The starting design was a 63-residue helical minibinder that lay against an Appr-1-p processing domain-containing protein from Thiothrix. All structures and binding outcomes described here were computed, and none was measured.

Target sequence: MIEYRKEGSIFESGAQALVNPVNTVGVMGKGLALEFKNRFFDNFLAYKSACDNSKLKAGDVFVFGNNPLILNAATKGHWRNPSDLRDVEMCLFNIRYEIYDRNISRIAIPALGCGLGGLIWSDVKSMIERILGEVPIPILVFEPI

Starting design: DDDFSEEDIELLSRYSFEEVIRLAYDYGLGSYLEFFLESNGNDDYLSRRQKRKILKLILHEEQ

Computed backbone of the complex, before any changes:
């Protein structure tokens, strides 16, 4: 049950889990990822450690914290490279897995790969609907600005 | 990482590799499965973690 948001902050969504789009080199330097770093510094430290130990690959999801849970979704590898729709697809399958495995009751997801990643929103939206459309929980999807 | 519960161990023992492949395609998880196989060098192998991910998606949809 997907509900789209054209405005508002993912951090004010009230969701149990928040998806944070990241790279695999351990930098949350711009945009939404920088906001996650500023609000959840322990999450950044754990994410950076995972990257430094080569434990996070493009397509992977790294989960940290509690209330909220933070799902750090690696939508691209090196920050110089654009996002690949295949990596977003794998992130979405891994997000669905985490919803089921952790019994997540409500999740907020940004427009993965669309900002600095360069993907077209209509492609990402279609993929979100295909992979998450039948998941039986509230899924808040924040459209690109 | 290697923290499988007794329930997980029982689940993993219940399904053969071939059954997991067939179920993944039947449940629309073919691209997810193929991603894992490619990352493993296409040797007809899924790690226990990869197998669990696929099975959890399938069995939750059955409920």
């Amino acid at each position: 049950m997907i509900e789209y948001r054209k405005e508002g902050s993912i951090f004010e969504s009230g969701a149990q889990a928040l998806v944070n789009p990241v790279n695999t080199v351990g930098v949350m330097g711009k945009g939404l990822a920088l906001e996650f770093k500023n609000r959840f510094f322990d999450n950044f430290l754990a994410y950076k450690s995972a990257c430094d130990n080569s434990k996070l690959k493009a397509g992977d999801v790294f989960v940290f914290g509690n209330n909220p849970l933070i799902l750090n979704a690696a939508t691209k590898g090196h920050w110089r490279n654009p996002s690949d729709l295949r990596d977003v697809e794998m992130c979405l399958f891994n997000i669905r897995y985490e919803i089921y495995d952790r019994n997540i009751s409500r999740i907020a997801i940004p427009a993965l790969g669309c900002g600095l990643g360069g993907l077209i929103w209509s492609d990402v939206k279609s993929m979100i609907e295909r992979i998450l459309g039948e998941v039986p929980i509230p899924i808040l999807v924040f459209e690109p600005i | 990482d290697d923290d499988f519960s007794e329930e997980d161990i029982e689940l993993l023992s219940r399904y053969s590799f071939e059954e997991v492949i067939r179920l993944a395609y039947d449940y629309g998880l073919g691209s997810y499965l193929e991603f894992f196989l490619e990352s493993n060098g296409n040797d007809d192998y899924l790690s226990r973690r990869q197998k669990r991910k696929i099975l959890k998606l399938i069995l939750h949809e059955e409920q």

The binder met a largely helical face of the target with its third and fourth helices. From helix 3, Leu29 and Tyr32 rested on the target's Phe93, and Phe35 on its Met90. Ser31 and Tyr32 hydrogen-bonded to the target's Glu89 and Asn94 respectively, and Glu38 paired with its Arg86. From helix 4, Arg52, Lys53, Lys56 and Leu57 gathered around the target's Tyr97, with Arg52 also reaching Asp101, while His60 lay against Tyr100. Each mutant was made from, and compared with, the best design so far, called the parent.

Mutating the binder's histidine 60 to phenylalanine lowered predicted affinity. The new ring kept the contact with the target's Tyr100 and also reached Pro136, so the contacts alone did not explain the drop. Perhaps this end of helix 4 suited a smaller, more polar ring.

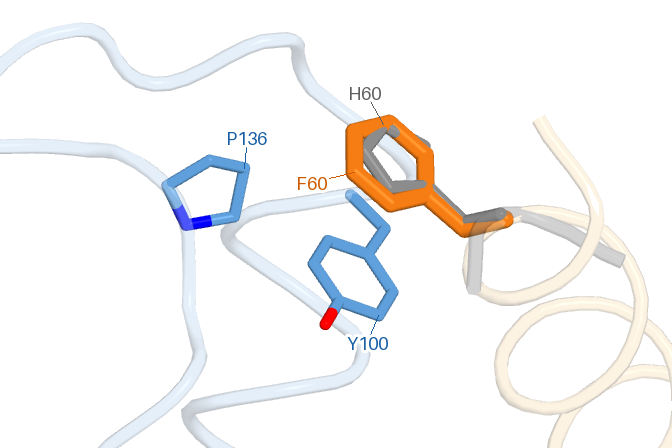
Histidine 60 to phenylalanine beside Tyr100 and Pro136, with the old side chain gray, the new one orange and target residues blue. Only one of the repeated predictions is pictured each time, with dashes for its possible hydrogen bonds; the text follows the consensus of the predictions, so the two can differ.

Glutamate 61 to histidine left computed binding about where it was. The glutamate had only grazed the target's Arg96 and Tyr100, and the histidine made equally faint contact with Glu134. Little was given up or gained at this edge.

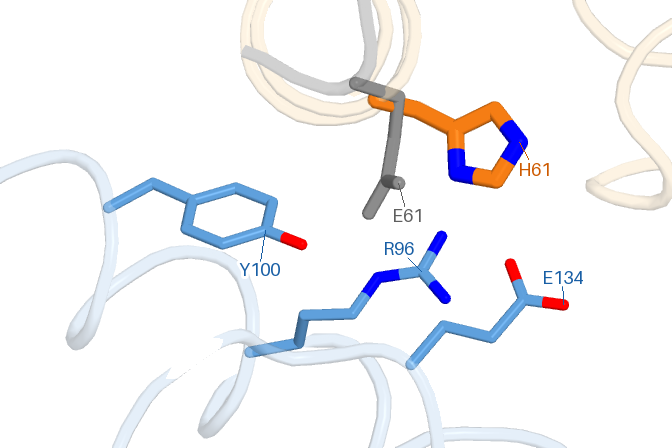
Glutamate 61 to histidine, with the target's Arg96, Tyr100 and Glu134.

Arginine 52 to lysine, together with lysine 53 to arginine, scored level with the parent in silico. Lys52 fell short of the arginine's hydrogen bond to the target's Tyr97 and its salt bridge to Asp101. Arg53 preserved the lysine's contacts with Asn94 and Tyr97 and added a salt bridge to Glu98. Loss and gain may have cancelled, and neither mutation was kept.

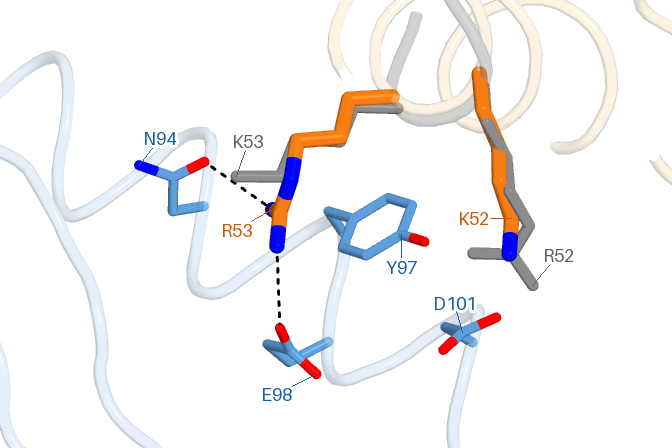
Arginine 52 to lysine and lysine 53 to arginine, near the target's Asn94, Tyr97, Glu98 and Asp101.

Computed binding went down with serine 31 to glutamine and glutamate 38 to glutamine. Gln31 leaned on the target's Glu89 without the serine's hydrogen bond, and neutral Gln38 lost the salt bridge to Arg86. A new hydrogen bond from the binder's Ser39 to the target's Lys57 apparently did not compensate. The lost charge pair was a plausible cause, though the two mutations could not be separated.

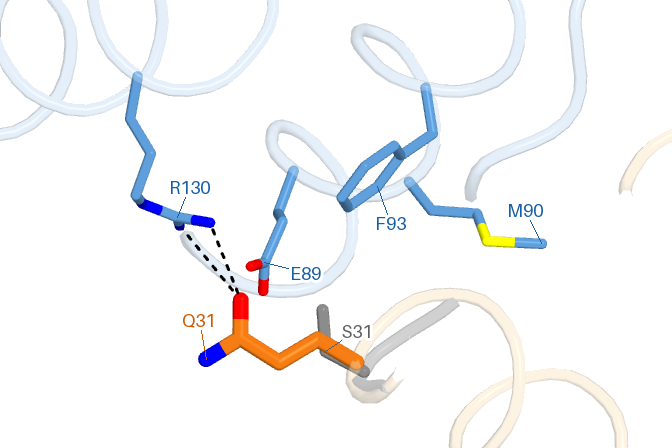
Serine 31 to glutamine, with the target's Glu89, Met90, Phe93 and Arg130.

The mutant carrying serine 31 to arginine and lysine 56 to aspartate was far less likely to bind, by the model, which could not place it reliably on the target. In the parent, Ser31 had bonded to the target's Glu89 and Lys56 had lain along Tyr97. Arginine may have been too bulky for the first site, or aspartate too short and too acidic for a surface bearing Asp101.

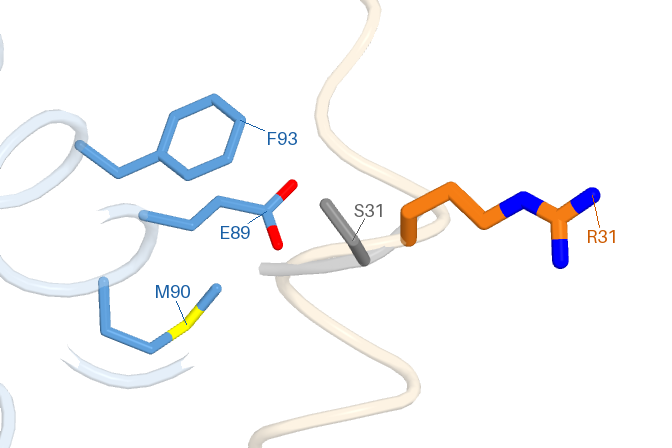
Serine 31 to arginine, laid onto the parent's pose beside the target's Glu89, Met90 and Phe93.

Serine 39 to arginine with leucine 57 to isoleucine raised predicted affinity, and this mutant became the parent. Ser39 had had no steady partner, whereas the long arginine reached across to pack against the target's Lys57, hydrogen-bond to the backbone of Ala58 and form a salt bridge with Asp60. The binder's Ile57 touched Arg96, Tyr97 and Tyr100, just as leucine had. The arginine was the more obvious explanation, but a better fit of the branched isoleucine could also have contributed.

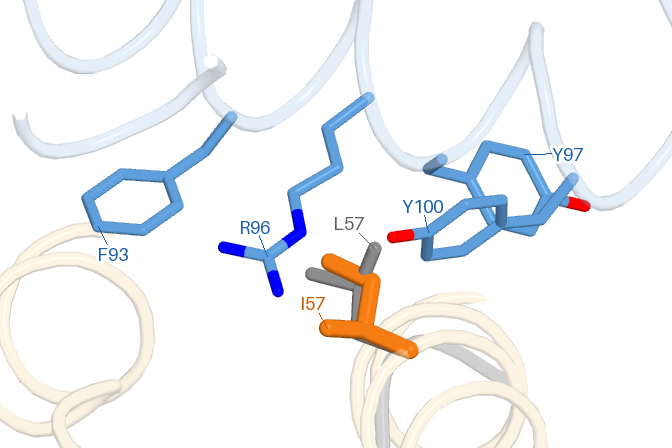
Leucine 57 to isoleucine among the target's Phe93, Arg96, Tyr97 and Tyr100.

Glutamate 34 to lysine plus lysine 53 to arginine underperformed badly in silico and gave no trustworthy complex. Glu34 had only brushed the target's Arg86, while Lys53 had engaged Asn94 and Tyr97. A positive charge near Arg86 might have been unwelcome, but that contact was faint and Arg53 had been accommodated before, so the size of the drop went unexplained.

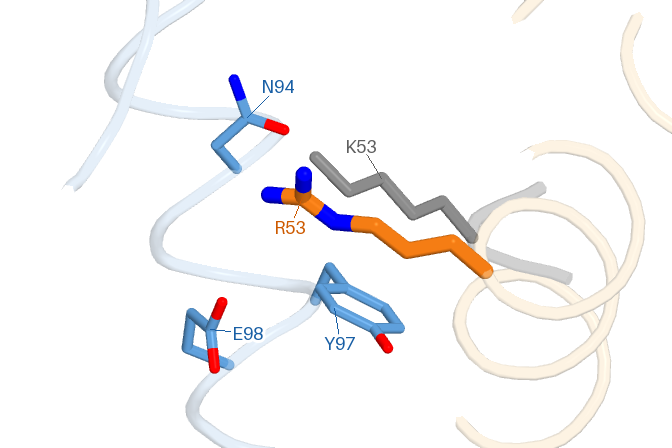
Lysine 53 to arginine, laid onto the parent's pose near the target's Asn94, Tyr97 and Glu98.

With arginine 52 to lysine alone, computed binding went up, and the mutation was carried forward. This time the lysine retained both the hydrogen bond to the target's Tyr97 and the salt bridge to Asp101, and it also packed against the tyrosine. Its slimmer chain may have settled more closely on the ring. In the earlier double mutant it had hardly reached either residue, so its fit seemed to depend on its neighbours.

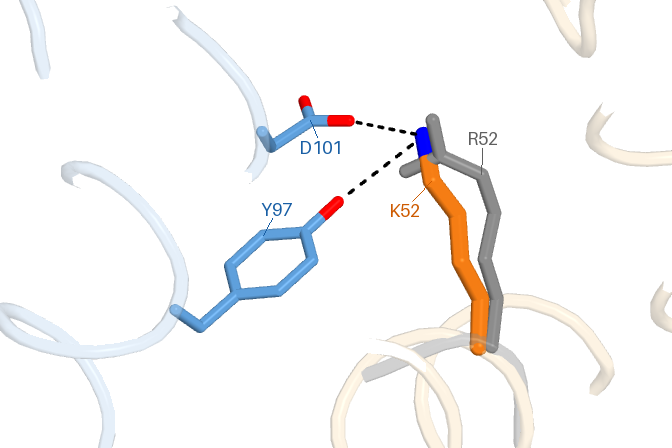
Arginine 52 to lysine, with the target's Tyr97 and Asp101.

Glutamate 34 to arginine made no real difference to predicted affinity, and the parent stayed. Both side chains barely reached the target's Arg86. Since charge reversal was tolerated here, simple repulsion became a poor explanation for the earlier result with Lys34 and Arg53.

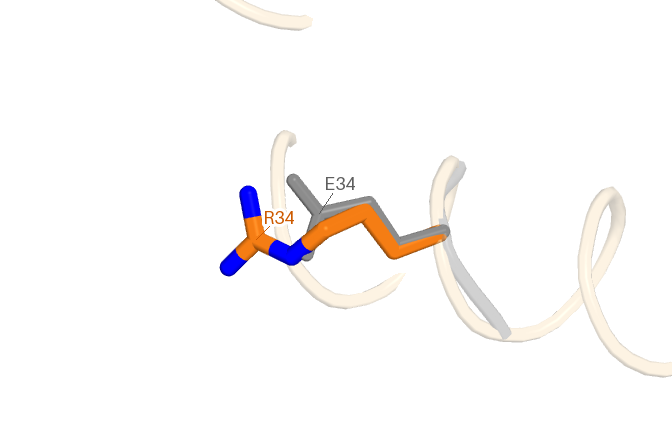
Glutamate 34 to arginine, with no target residue close enough to be drawn.

Predicted affinity fell steeply for lysine 52 to glutamate combined with lysine 53 to tyrosine, and the model found no convincing way to dock the pair of proteins. Both lysines had packed on the target's Tyr97, with Lys52 also bound to Asp101 and Lys53 to Asn94. Glutamate would have faced a like charge, and a rigid tyrosine might have crowded the space a flexible lysine had filled. Either could have been responsible.

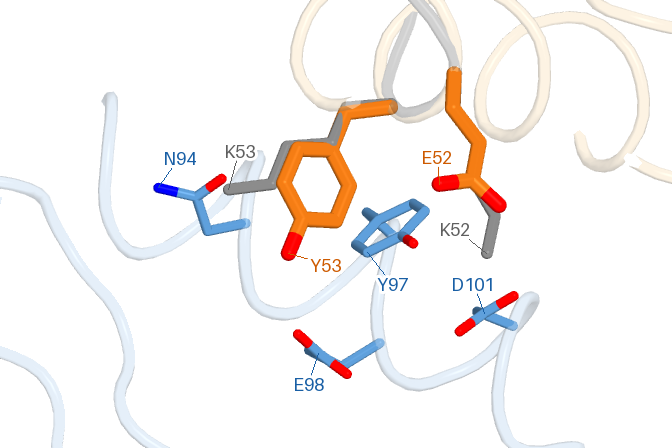
Lysine 52 to glutamate and lysine 53 to tyrosine, laid onto the parent's pose by the target's Asn94, Tyr97, Glu98 and Asp101.

Serine 31 to aspartate was about as likely to bind as the parent, by the model, and was not adopted. It replaced the hydrogen bond to the target's Glu89 with close contact between like charges. Meanwhile the binder's Tyr32 gained packing on Met90, and Phe35 on Arg86, which may have offset the cost. The serine's hydrogen bond appeared dispensable.

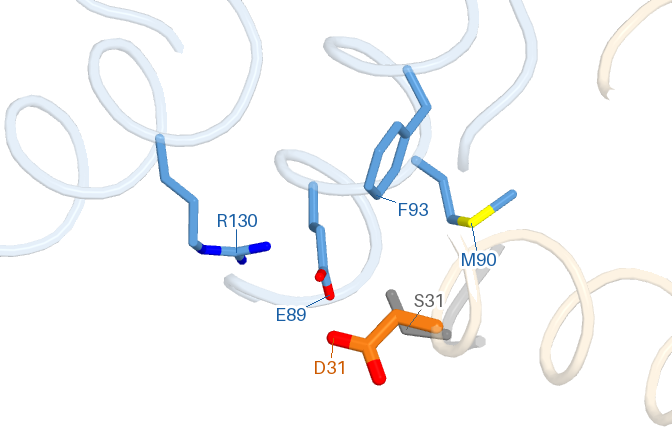
Serine 31 to aspartate, with the target's Glu89, Met90, Phe93 and Arg130.

Phenylalanine 35 to aspartate and histidine 60 to tryptophan together scored below the parent in silico. Asp35 still touched the target's Met90, but a small carboxylate is a poor substitute for a ring against methionine. Trp60 met Tyr100 and Pro136, as histidine did in this parent, and the binder's Arg39 drew away from the target's Lys57. Both mutations were suspect, given the earlier drop with Phe60.

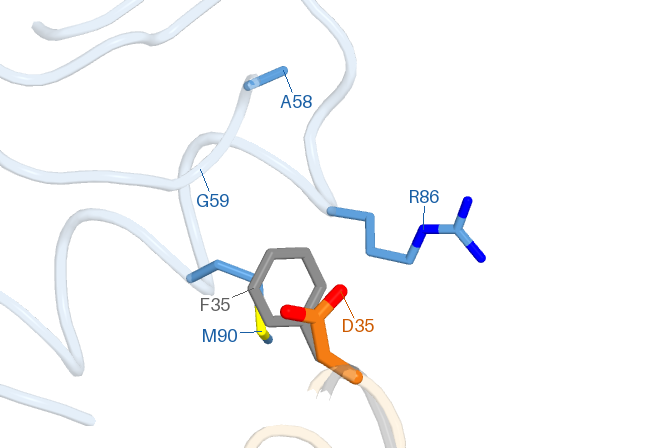
Phenylalanine 35 to aspartate, near the target's Ala58, Gly59, Arg86 and Met90.

Computed binding held steady with lysine 56 to arginine, so the lysine remained. In this parent it packed on the target's Tyr97 and Asp101 and formed a salt bridge with the aspartate. Arginine kept the tyrosine contact and the salt bridge, suggesting that either long basic side chain could serve.

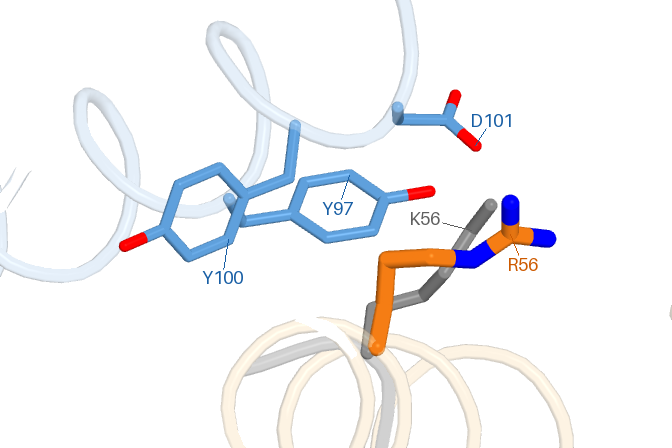
Lysine 56 to arginine, with the target's Tyr97, Tyr100 and Asp101.

Phenylalanine 35 to leucine with isoleucine 57 to valine sent computed binding sharply down, leaving the binder's position uncertain. Each mutation shrank a hydrophobic contact, one on the target's Met90 and the other on Arg96, Tyr97 and Tyr100. Though conservative in chemistry, they may have left both helices underpacked at once.

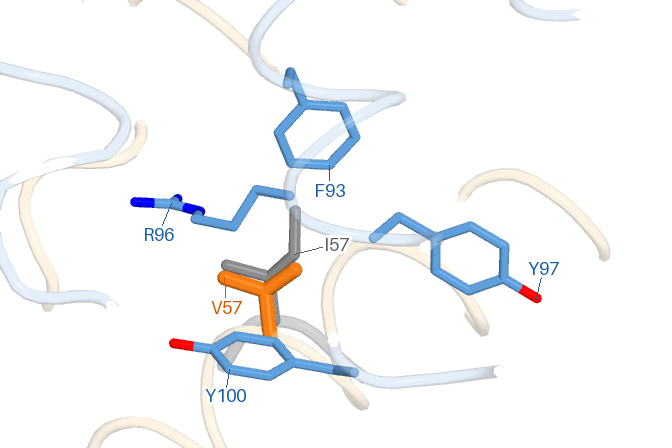
Isoleucine 57 to valine, by the target's Phe93, Arg96, Tyr97 and Tyr100.

Phenylalanine 35 to leucine, now paired with glutamate 38 to glutamine, underperformed the parent in silico. Leu35 touched the target's Arg86, Glu89 and Met90, and the binder's Tyr32 and Phe36 closed in on Met90 too, while its Glu61 gained a hydrogen bond to Tyr100. However, Gln38 again lost the salt bridge to Arg86, Lys52 lost its own to Asp101, and Tyr32 stopped packing on Asn94. The new contacts seemed not to make up for the missing ring and charge pairs.

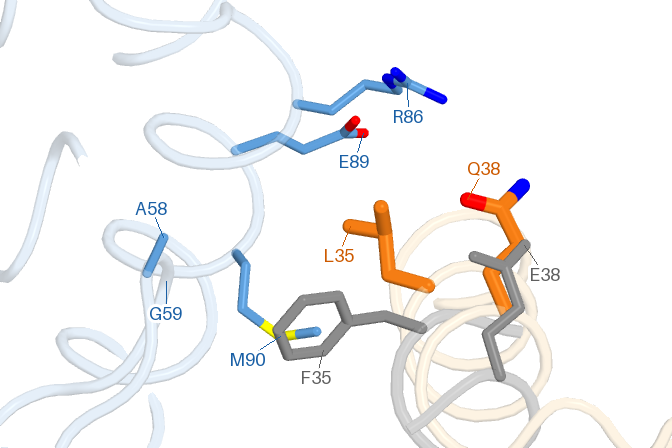
Phenylalanine 35 to leucine and glutamate 38 to glutamine, with the target's Ala58, Gly59, Arg86, Glu89 and Met90.

Predicted affinity was higher with phenylalanine 35 to tryptophan and asparagine 42 to serine, and both passed into the new parent. The larger indole stayed on the target's Met90 and extended to Gly59, where the absence of a side chain lets a flat ring approach the backbone. The binder's Arg39 gave up its hydrogen bond to Ala58. Loop position 42 had no steady target contact in either form, so tryptophan was the likelier source of the gain, although it was not tested alone.

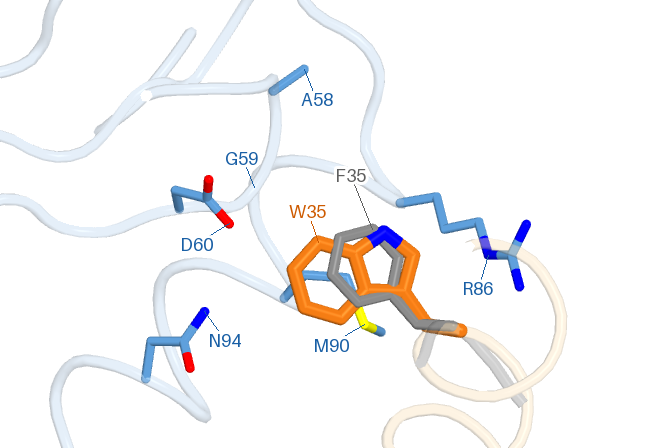
Phenylalanine 35 to tryptophan, among the target's Ala58, Gly59, Asp60, Arg86, Met90 and Asn94.

Serine 31 to aspartate with arginine 39 to phenylalanine was less likely to bind, by the model. Asp31 again sat against the like charge of the target's Glu89. Phe39 still packed on the target's Lys57 but could not pair with Asp60. Because Asp31 alone had been neutral in an earlier parent, the result pointed to the loss of the arginine's salt bridge.

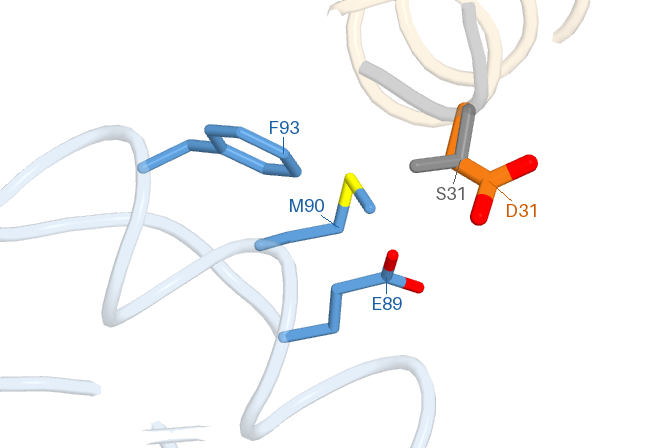
Serine 31 to aspartate, beside the target's Glu89, Met90 and Phe93.

Aspartate 1 to glutamine with tryptophan 35 to leucine scored far below the parent in silico. Position 1 made no lasting contact either way. Leu35 lost the target's Gly59 and lay against Arg86, Glu89 and Met90. The binder's Tyr32 and Phe36 again packed on Met90, and Arg39 regained its bond to Ala58, but Tyr32 no longer packed on Asn94, nor Lys56 on Asp101. As with the other Leu35 mutants, the likeliest reading was that rearranged packing could not replace a broad aromatic face.

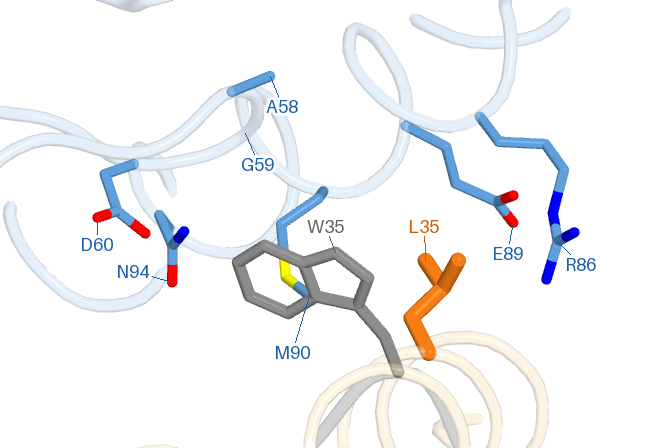
Tryptophan 35 to leucine, with the target's Ala58, Gly59, Asp60, Arg86, Glu89, Met90 and Asn94.

The best design was therefore the parent carrying Trp35, Arg39, Ser42, Lys52 and Ile57. Its predicted affinity was far higher than that of the starting design, and its interface was modelled with confidence.

Final design: DDDFSEEDIELLSRYSFEEVIRLAYDYGLGSYLEWFLERNGSDDYLSRRQKKKILKIILHEEQ

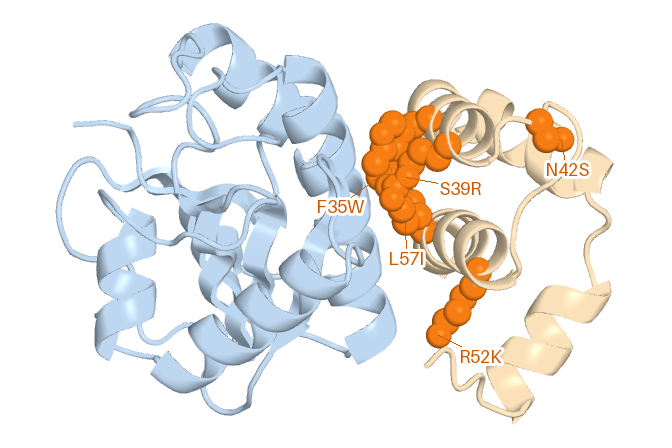
The whole final complex, with the target pale blue, the binder pale orange and the side chains that differ from the start as orange spheres.

Taken together, the predictions favored a well-filled hydrophobic centre bordered by matched charges. On helix 3, that meant a large aromatic at binder position 35, best of all tryptophan, covering the target's Met90 and Gly59. Leu29 and Tyr32 sat on Phe93, although neither was varied. Beside them, the model preferred an arginine at 39 for the target's Asp60 and appeared to prefer a glutamate at 38 for its Arg86. On helix 4, it favored long basic side chains at 52, 53 and 56, lying along the target's Tyr97 and reaching Asn94 or Asp101, with lysine ahead at 52 and arginine an equal substitute at 56. Isoleucine at 57 packed on the target's Phe93, Arg96 and Tyr97, and histidine at 60 on Tyr100 and Pro136.

Binder positions 31, 34 and 61 tolerated the single mutations tried, even though Glu61 paired with the target's Arg96 in the final model. The predictions argued against a larger, less polar ring at 60. They also disfavored shrinking 35 or 57, removing the charge at 38 or 39, and placing acids at 52 or 56 opposite the target's Asp101, though each of those inferences rested on double mutants.